Client: The target is an endonuclease/exonuclease/phosphatase from Cyanophyceae.

Target sequence: MNSQTLRIATWNLDHPKPGSWQKTPAILQQIEAINADVWILTETNNKAVDLAAKGYEKFTSIEYTDKGLEQNAYTTIWSRLQAPTQIIKTFDPDLSVCIKVSQPIDLMIYGTIITWHGDRGSDGTSKSWEEHYRSIQHHGDDWSRLIQEYSDHKLLVAGDFNQARDGSRWYGTQKGIDLLTAQLDRNHLVCLTDQIQPTNRGNVDHVCISQDLQPFCTASFWNNISDQGVKLSDHNGVFIDLSF

Starting minibinder sequence: MTLEEFAAKAEEIVNSGASRKEVQAQLAALFLDLVNYMKANKGKFVDPDDPEFLFYLEIFDMIEAYLSQVSDEIAFGLDPNEPFKPTPRKREKR

Here is the predicted structure of the unmutated complex.
Amino acid sequence: MNSQTLRIATWNLDHPKPGSWQKTPAILQQIEAINADVWILTETNNKAVDLAAKGYEKFTSIEYTDKGLEQNAYTTIWSRLQAPTQIIKTFDPDLSVCIKVSQPIDLMIYGTIITWHGDRGSDGTSKSWEEHYRSIQHHGDDWSRLIQEYSDHKLLVAGDFNQARDGSRWYGTQKGIDLLTAQLDRNHLVCLTDQIQPTNRGNVDHVCISQDLQPFCTASFWNNISDQGVKLSDHNGVFIDLSF
Amino acid sequence: MTLEEFAAKAEEIVNSGASRKEVQAQLAALFLDLVNYMKANKGKFVDPDDPEFLFYLEIFDMIEAYLSQVSDEIAFGLDPNEPFKPTPRKREKR
Repeated sequence: MNSQTLRIATWNLDHPKPGSWQKTPAILQQIEAINADVWILTETNNKAVDLAAKGYEKFTSIEYTDKGLEQNAYTTIWSRLQAPTQIIKTFDPDLSVCIKVSQPIDLMIYGTIITWHGDRGSDGTSKSWEEHYRSIQHHGDDWSRLIQEYSDHKLLVAGDFNQARDGSRWYGTQKGIDLLTAQLDRNHLVCLTDQIQPTNRGNVDHVCISQDLQPFCTASFWNNISDQGVKLSDHNGVFIDLSF
Repeated sequence: MTLEEFAAKAEEIVNSGASRKEVQAQLAALFLDLVNYMKANKGKFVDPDDPEFLFYLEIFDMIEAYLSQVSDEIAFGLDPNEPFKPTPRKREKR
């Protein structure tokens, strides 16, 4: 097999709406320009951003209707890999989706959101950041279960982690950073995107991967405001290139 | 700047009568300044329930909400050169 690169990207789209004549086409243009093999899109709408005509297959967290808009999803994976792809159950099918592939490598791709400072929990009583900490623990346990169950596969986790990991703490808490670091270490995962510095804001969207794959990865980003001044999302995007 | 000054500046920008394009640029710059303020004060906010940290998060949410409003208006085809008119804010789940 000749040398190949697998590009995996994640982007929080901040609830794109069908029918935006400027924003949605600009988002689609950016997606085409990055040209990733696998997209992990968070806070998305699968009618507004539908990659099926571009040769991608959809794997999604549970879709929902909000204020009359159908096909919202917290996390959707779009994959154009030419291998049989199995959807794998996660602990939270409303927020996350995981797929498993055996080509070009044995890999699980786990798309998710680790919830933010304002989540007050199901009964509304949680303090600021408490659900973030609980979410980190739940994710760590789920990653550990998956690694044990599918031990012949490596794991990639990507999405909106709602914390900076560059040492700045511009968004996040030291406790949240320490808890997530502990769960990444427990599961032998490394964050590839912690040092990404977008021009217009800080980065809270990450790609983490099995530690032994780190030497074969590079990471990059794009800004949330386009060169033409169109705000595409509240978030920049990030991608990694895995070479083999 | 203090956090109170950040809040006052955000309100000044959105109520200034400036164009959508100008408001968007000024809010984006203010947001980056707020991020840099937090980087400069990272050791200060150990307790997540610190009232000053909670106030930072409120200002963060406020500026993002205004920035999102002006950006969406431009994206939906409203004239970037017309004056921005802020909508009364309510906190939204993200």

Consultant: Every structure and binding outcome here is computed, and none is measured.

Client: Binder residue L57 rests against the target's H117 and W129. Following L57→T, how does binding compare with the start?

Consultant: It is predicted to be worse, and no reliable bound pose emerges. Threonine is shorter and more polar, so it probably covers those rings poorly. The start remains the working design.

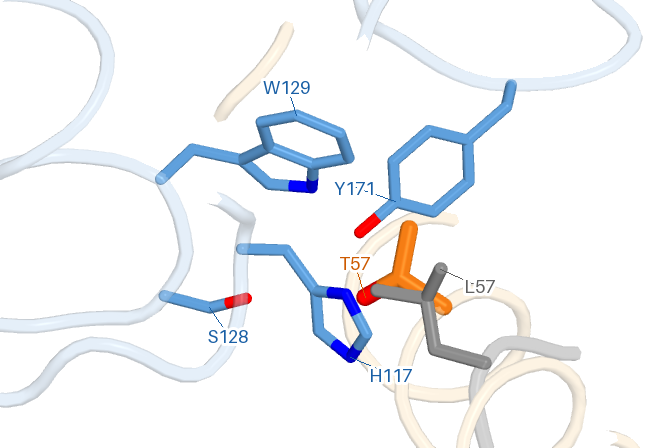
L57→T near target H117, W129 and Y171, with the old side chain gray, the new one orange and target residues blue. Here and below, any dashes link polar atoms that lie close in one sampled model; only those that persist from model to model count as bonds in the text.

Client: The binder's K39 lies against target S168 and W170, while its terminal R94 grazes target W116. Assume K39→N + R94→V is introduced. Is binding predicted to drop?

Consultant: Yes, sharply, with no dependable placement of the binder. Asparagine may lack the reach of lysine's long carbon chain, but the loss can't be assigned to either substitution. Neither is kept.

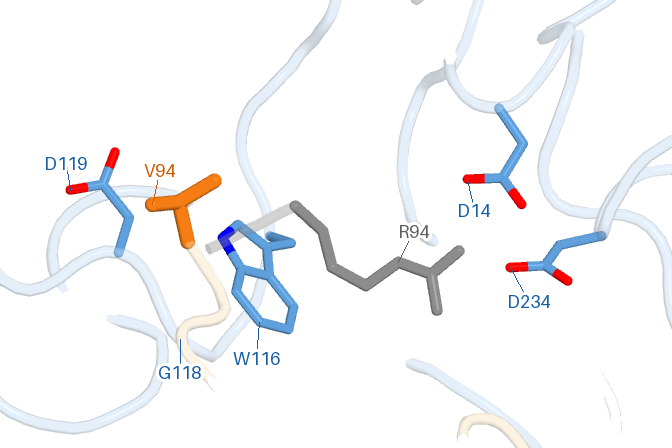
R94→V, overlaid on the earlier pose, near target W116 and D119.

Client: On binder helix 3, L54 only brushes target S128, and I74 only brushes target Q22. Where does L54→F + I74→L land relative to the working design?

Consultant: Far below it in the predictions, so the pair is dropped. The complex has no trustworthy pose, and such faint original contacts don't explain so large a loss.

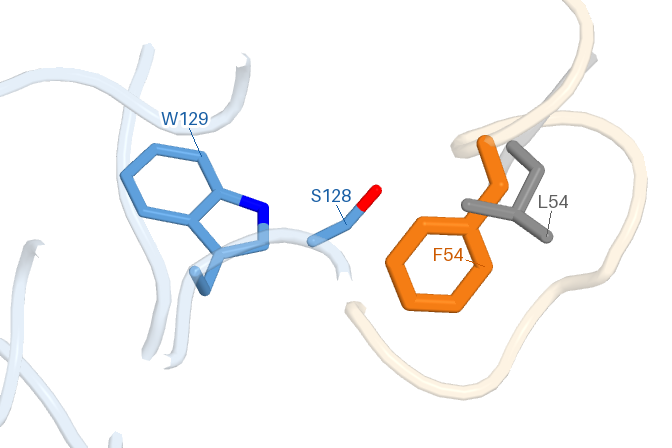
L54→F beside target S128 and W129.

Client: V35, on binder helix 2, sits against target W170. Would you expect V35→I to destabilise the complex?

Consultant: No, the complex is predicted to be stabilised. I35 keeps the contact with target W170 and also reaches target R201. The extra methyl group probably fills a little space between these loop residues. This becomes the working design.

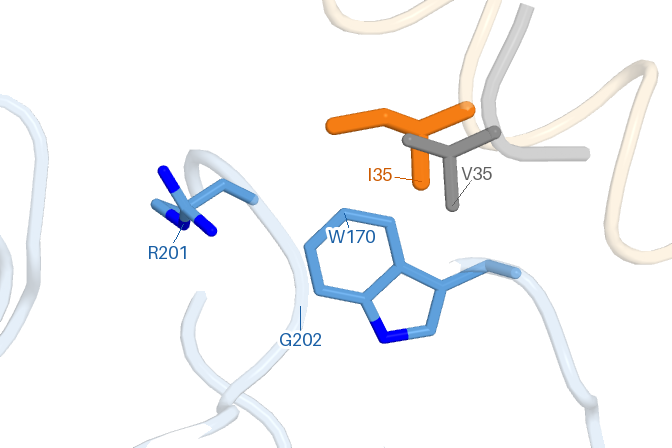
V35→I with target W170, R201 and G202.

Client: In that design, the binder's R94 leans on target Y74. Would R94→W strengthen the grip?

Consultant: No, predicted binding stays roughly where it was. The tryptophan only skims target E43 and W116, which suggests its ring finds no snug site. The working design keeps R94.

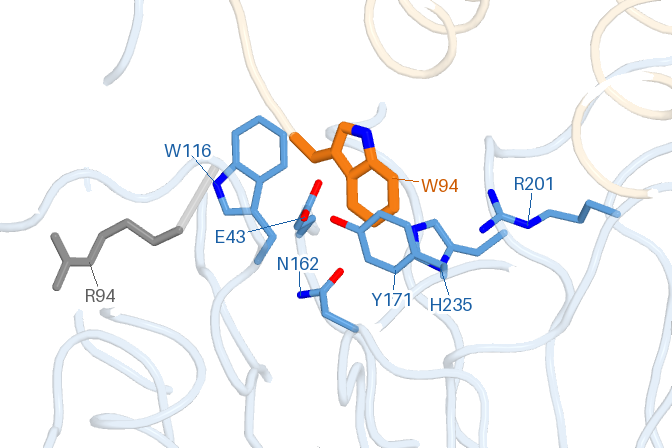
R94→W near target E43 and W116, with the old binder overlaid on the new pose.

Client: Binder F60 packs against target W170 and Y171. Binder A75 touches target K23 and hydrogen-bonds through its backbone to target S20 and W21. Following F60→Q + A75→Q, how does binding compare?

Consultant: It is predicted to be far worse, without a credible pose, and both are left out. A polar amide is plausibly a poor partner for two aromatic rings, though the change at 75 may contribute too.

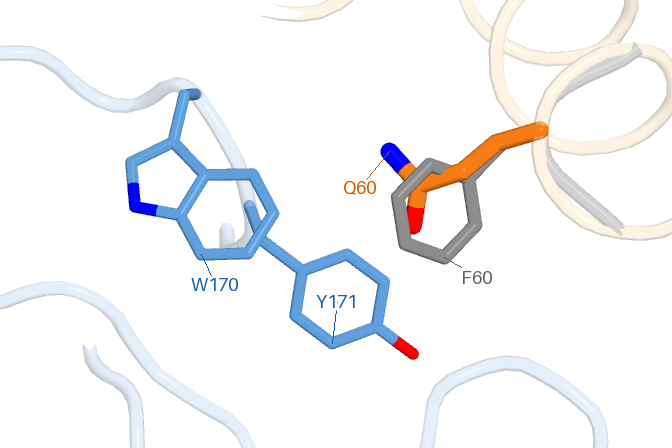
F60→Q, overlaid on the earlier pose, beside target W170 and Y171.

Client: Binder I35 contacts target W170 and R201. Assume I35→W is introduced. Is binding predicted to drop?

Consultant: Yes, steeply, and the binder can't be placed with confidence. A space that favors isoleucine over valine is probably still too tight for a rigid indole. I35 stays.

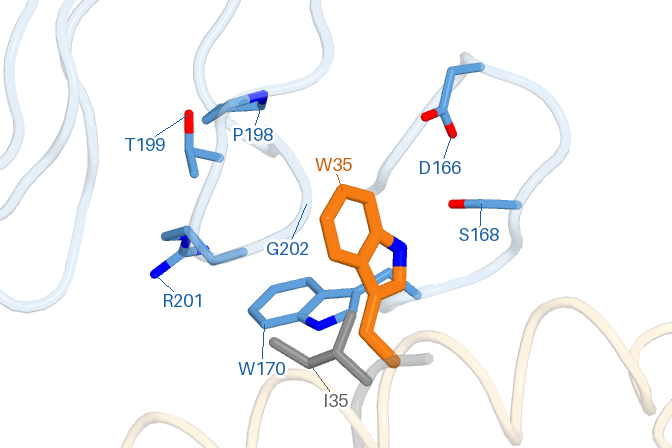
I35→W among target S168, W170, T199 and R201.

Client: Q24, on binder helix 2, has only a glancing contact with target K231. Where does the Q24→T design land?

Consultant: Far below the working design in predicted binding, with no reliable pose, so Q24 stays. That contact doesn't account for the loss. Threonine suits helices less well than glutamine, but an effect on the binder's fold is only a guess.

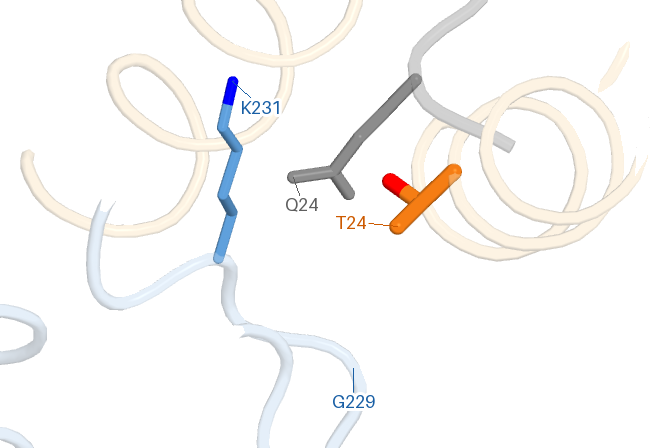
Q24→T near target G229 and K231.

Client: K93, in the binder's tail, lies against target W116 and makes a backbone hydrogen bond to it. Would you expect K93→Q to destabilise the complex?

Consultant: No, modelled stability stays about the same. Glutamine still rests on target W116, although the hydrogen bond is gone, so neither that bond nor the positive charge appears essential. The working design is unchanged.

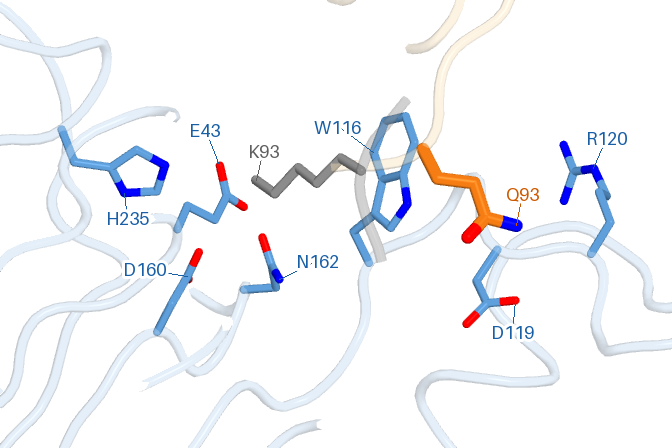
K93→Q near target W116, D119 and R120.

Client: Binder I74 grazes target W21 and Q22, while binder A75 has its backbone bonds to target S20 and W21 and touches target K23. Would I74→T + A75→K strengthen the grip?

Consultant: No, it is predicted to weaken greatly, leaving no convincing pose. The new lysine might repel target K23, and threonine might unsettle helix 3, but their effects can't be separated. Neither carries forward.

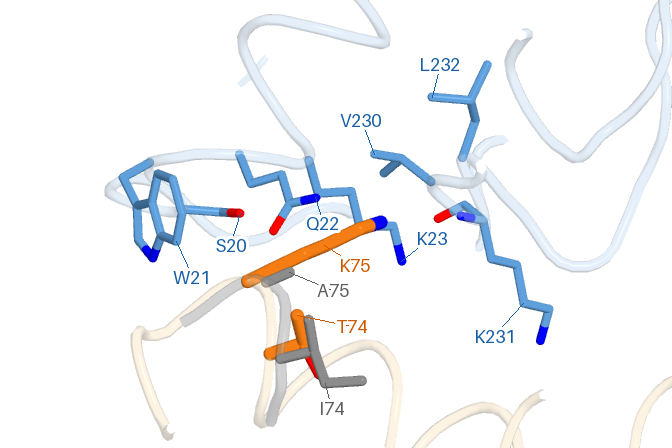
I74→T + A75→K, overlaid on the earlier pose, near target S20, W21, Q22 and K23.

Client: Binder L57 now contacts target H117, W129 and Y171, and binder D61 hydrogen-bonds to that histidine. Following L57→A + D61→N, how does binding compare?

Consultant: The prediction is much worse, with no dependable pose, and the pair is set aside. Alanine would leave the rings largely uncovered, and neutral asparagine may be a weaker partner for histidine. Either or both could be responsible.

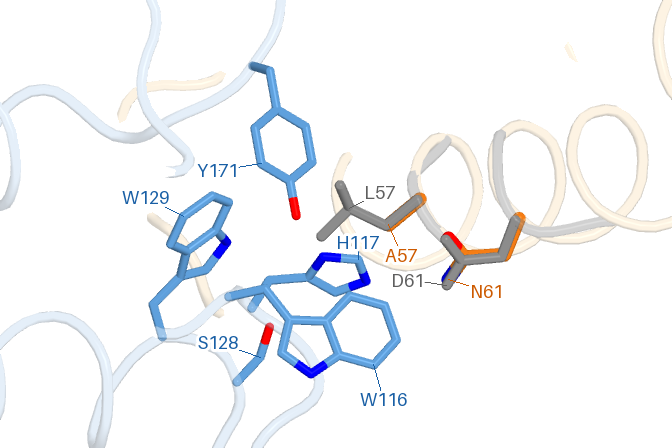
L57→A + D61→N, overlaid on the earlier pose, with target H117, W129 and Y171.

Client: S68, on binder helix 3, hydrogen-bonds to target K231 and D234. Assume S68→R is introduced. Is binding predicted to drop?

Consultant: Yes, it is predicted to drop. Arginine forms salt bridges with target D14 and D234, but the bond to target K231 disappears, and binder K93 no longer rests on target W116. The new charge pairs apparently don't repay the cost of accommodating a long side chain. S68 stays.

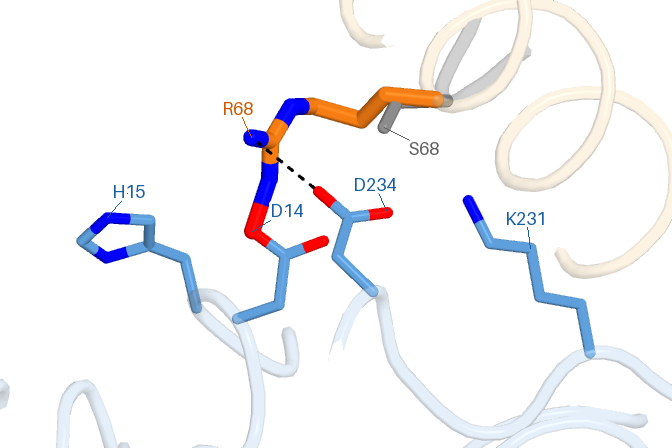
S68→R with target D14, K231 and D234.

Client: F60, on binder helix 3, sits against target W170 and Y171. Where does F60→L land relative to the working design?

Consultant: Far above it in predicted binding. Leucine keeps both aromatic partners. Elsewhere, binder L32 gains contact with target N200, while binder K39 and K42 lose their packing against target W170 and S168, respectively. A smaller side chain that is still hydrophobic may let the helices seat better. The working design now carries V35→I + F60→L.

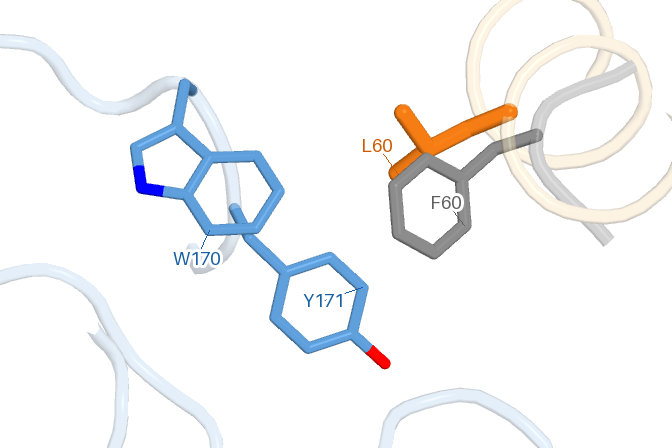
F60→L against target W170 and Y171.

Client: Binder F53 lies against target W129 and T173, and binder A75 now just skims target W21, Q22 and K23. Would you expect F53→V + A75→L to destabilise the complex?

Consultant: Yes, it is predicted to be strongly destabilised, with no clear bound arrangement. Valine may fall short of the surface phenylalanine covers, or leucine may crowd the target helix bearing Q22 and K23. Neither is retained.

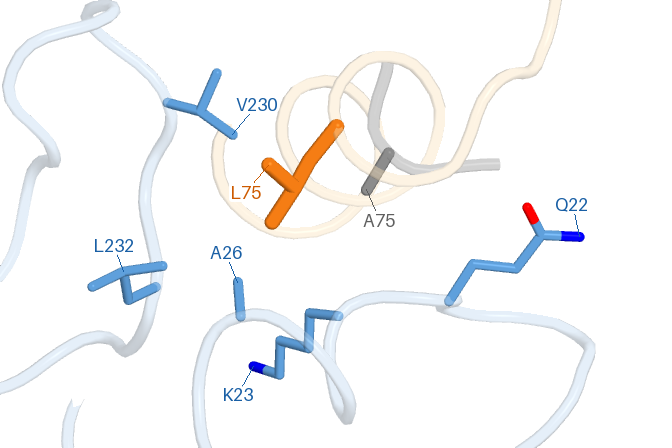
A75→L near target Q22, K23 and A26.

Client: Binder G43 lightly touches target R169, and binder L57 meets target H117, W129 and Y171. Would G43→D + L57→F strengthen the grip?

Consultant: Yes, binding is predicted to strengthen. F57 meets the same target rings, while D43 has no consistent target contact. Binder P48 gains contact with target T173, and binder F53 loses target W129. Broader aromatic packing at 57 is a plausible reason, but neither substitution is tested alone. Both join the working design.

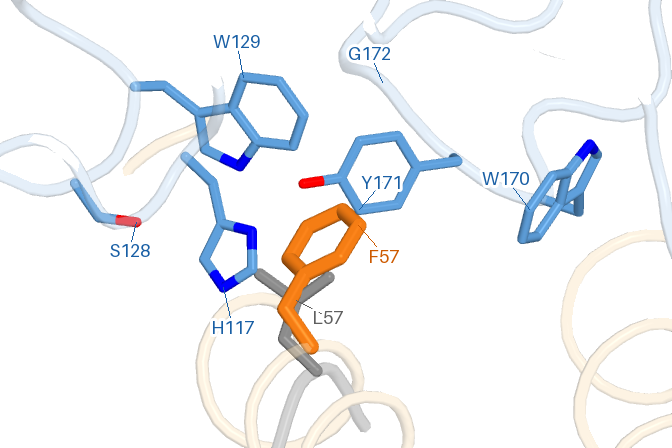
L57→F among target H117, W129 and Y171.

Client: R91, in the binder's tail, brushes target W116. Following R91→Y, how does binding compare?

Consultant: It is predicted to be comparable. Tyrosine finds no steady partner on the target, suggesting this position adds little to the interface. R91 stays.

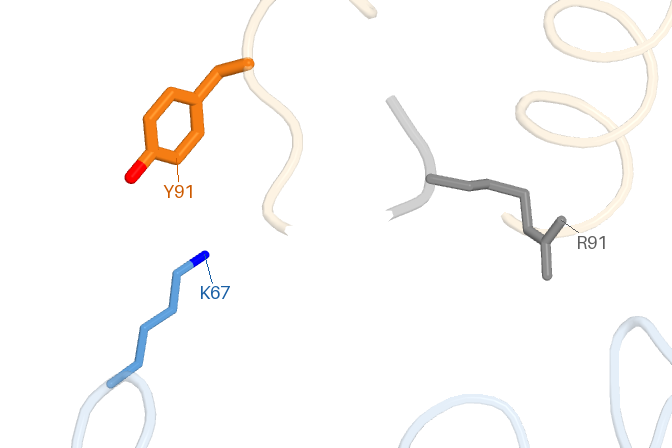
R91→Y with target K67, the old binder overlaid on the new pose.

Client: On binder helix 2, F31 rests against target R201, and M38 against target W170. Assume F31→A + M38→W is introduced. Is binding predicted to drop?

Consultant: Yes, by a wide margin, and no trustworthy pose remains. Alanine may leave a gap beside target R201, while tryptophan may crowd target W170 where flexible methionine fits. Their shares are unknown, and neither is kept.

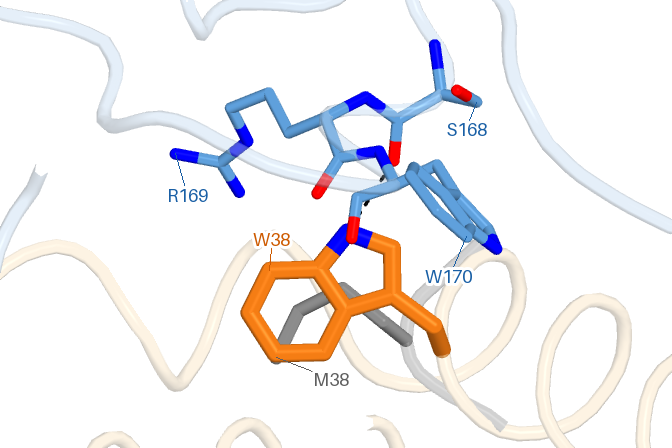
M38→W near target S168, R169 and W170.

Client: Which design is best overall?

Consultant: The one carrying V35→I + G43→D + L57→F + F60→L, which is predicted to bind far better than the start.

Its sequence: MTLEEFAAKAEEIVNSGASRKEVQAQLAALFLDLINYMKANKDKFVDPDDPEFLFYFEILDMIEAYLSQVSDEIAFGLDPNEPFKPTPRKREKR

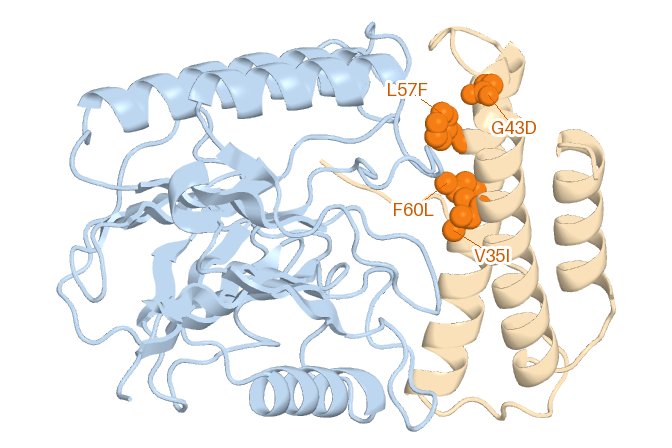
The whole final complex, with the target pale blue, the binder pale orange and side chains that differ from the start as orange spheres.

Client: What does this target want from a binder?

Consultant: The predictions favor carefully sized hydrophobic side chains against the target's loop residues H117, W129, W170 and Y171. On the binder, that means isoleucine at 35, leucine at 60 and a large nonpolar residue at 57, where phenylalanine does well alongside D43. Binder F31, M38 and F53 extend the packing, and binder Y56 hydrogen-bonds to the backbone of target W170.

Polar contacts surround this patch in the best model. Binder K42 hydrogen-bonds to the backbone of target G167, binder D61 to target H117 and binder S68 to target D234, while binder D72 forms a salt bridge with target K23. The single substitutions at binder tail positions 91, 93 and 94 make little predicted difference.

The predictions disfavor tryptophan at binder position 35, threonine at 57 or 24, and arginine at 68 despite its salt bridges. Larger residues at 75 also deserve caution, although each appears only alongside another substitution.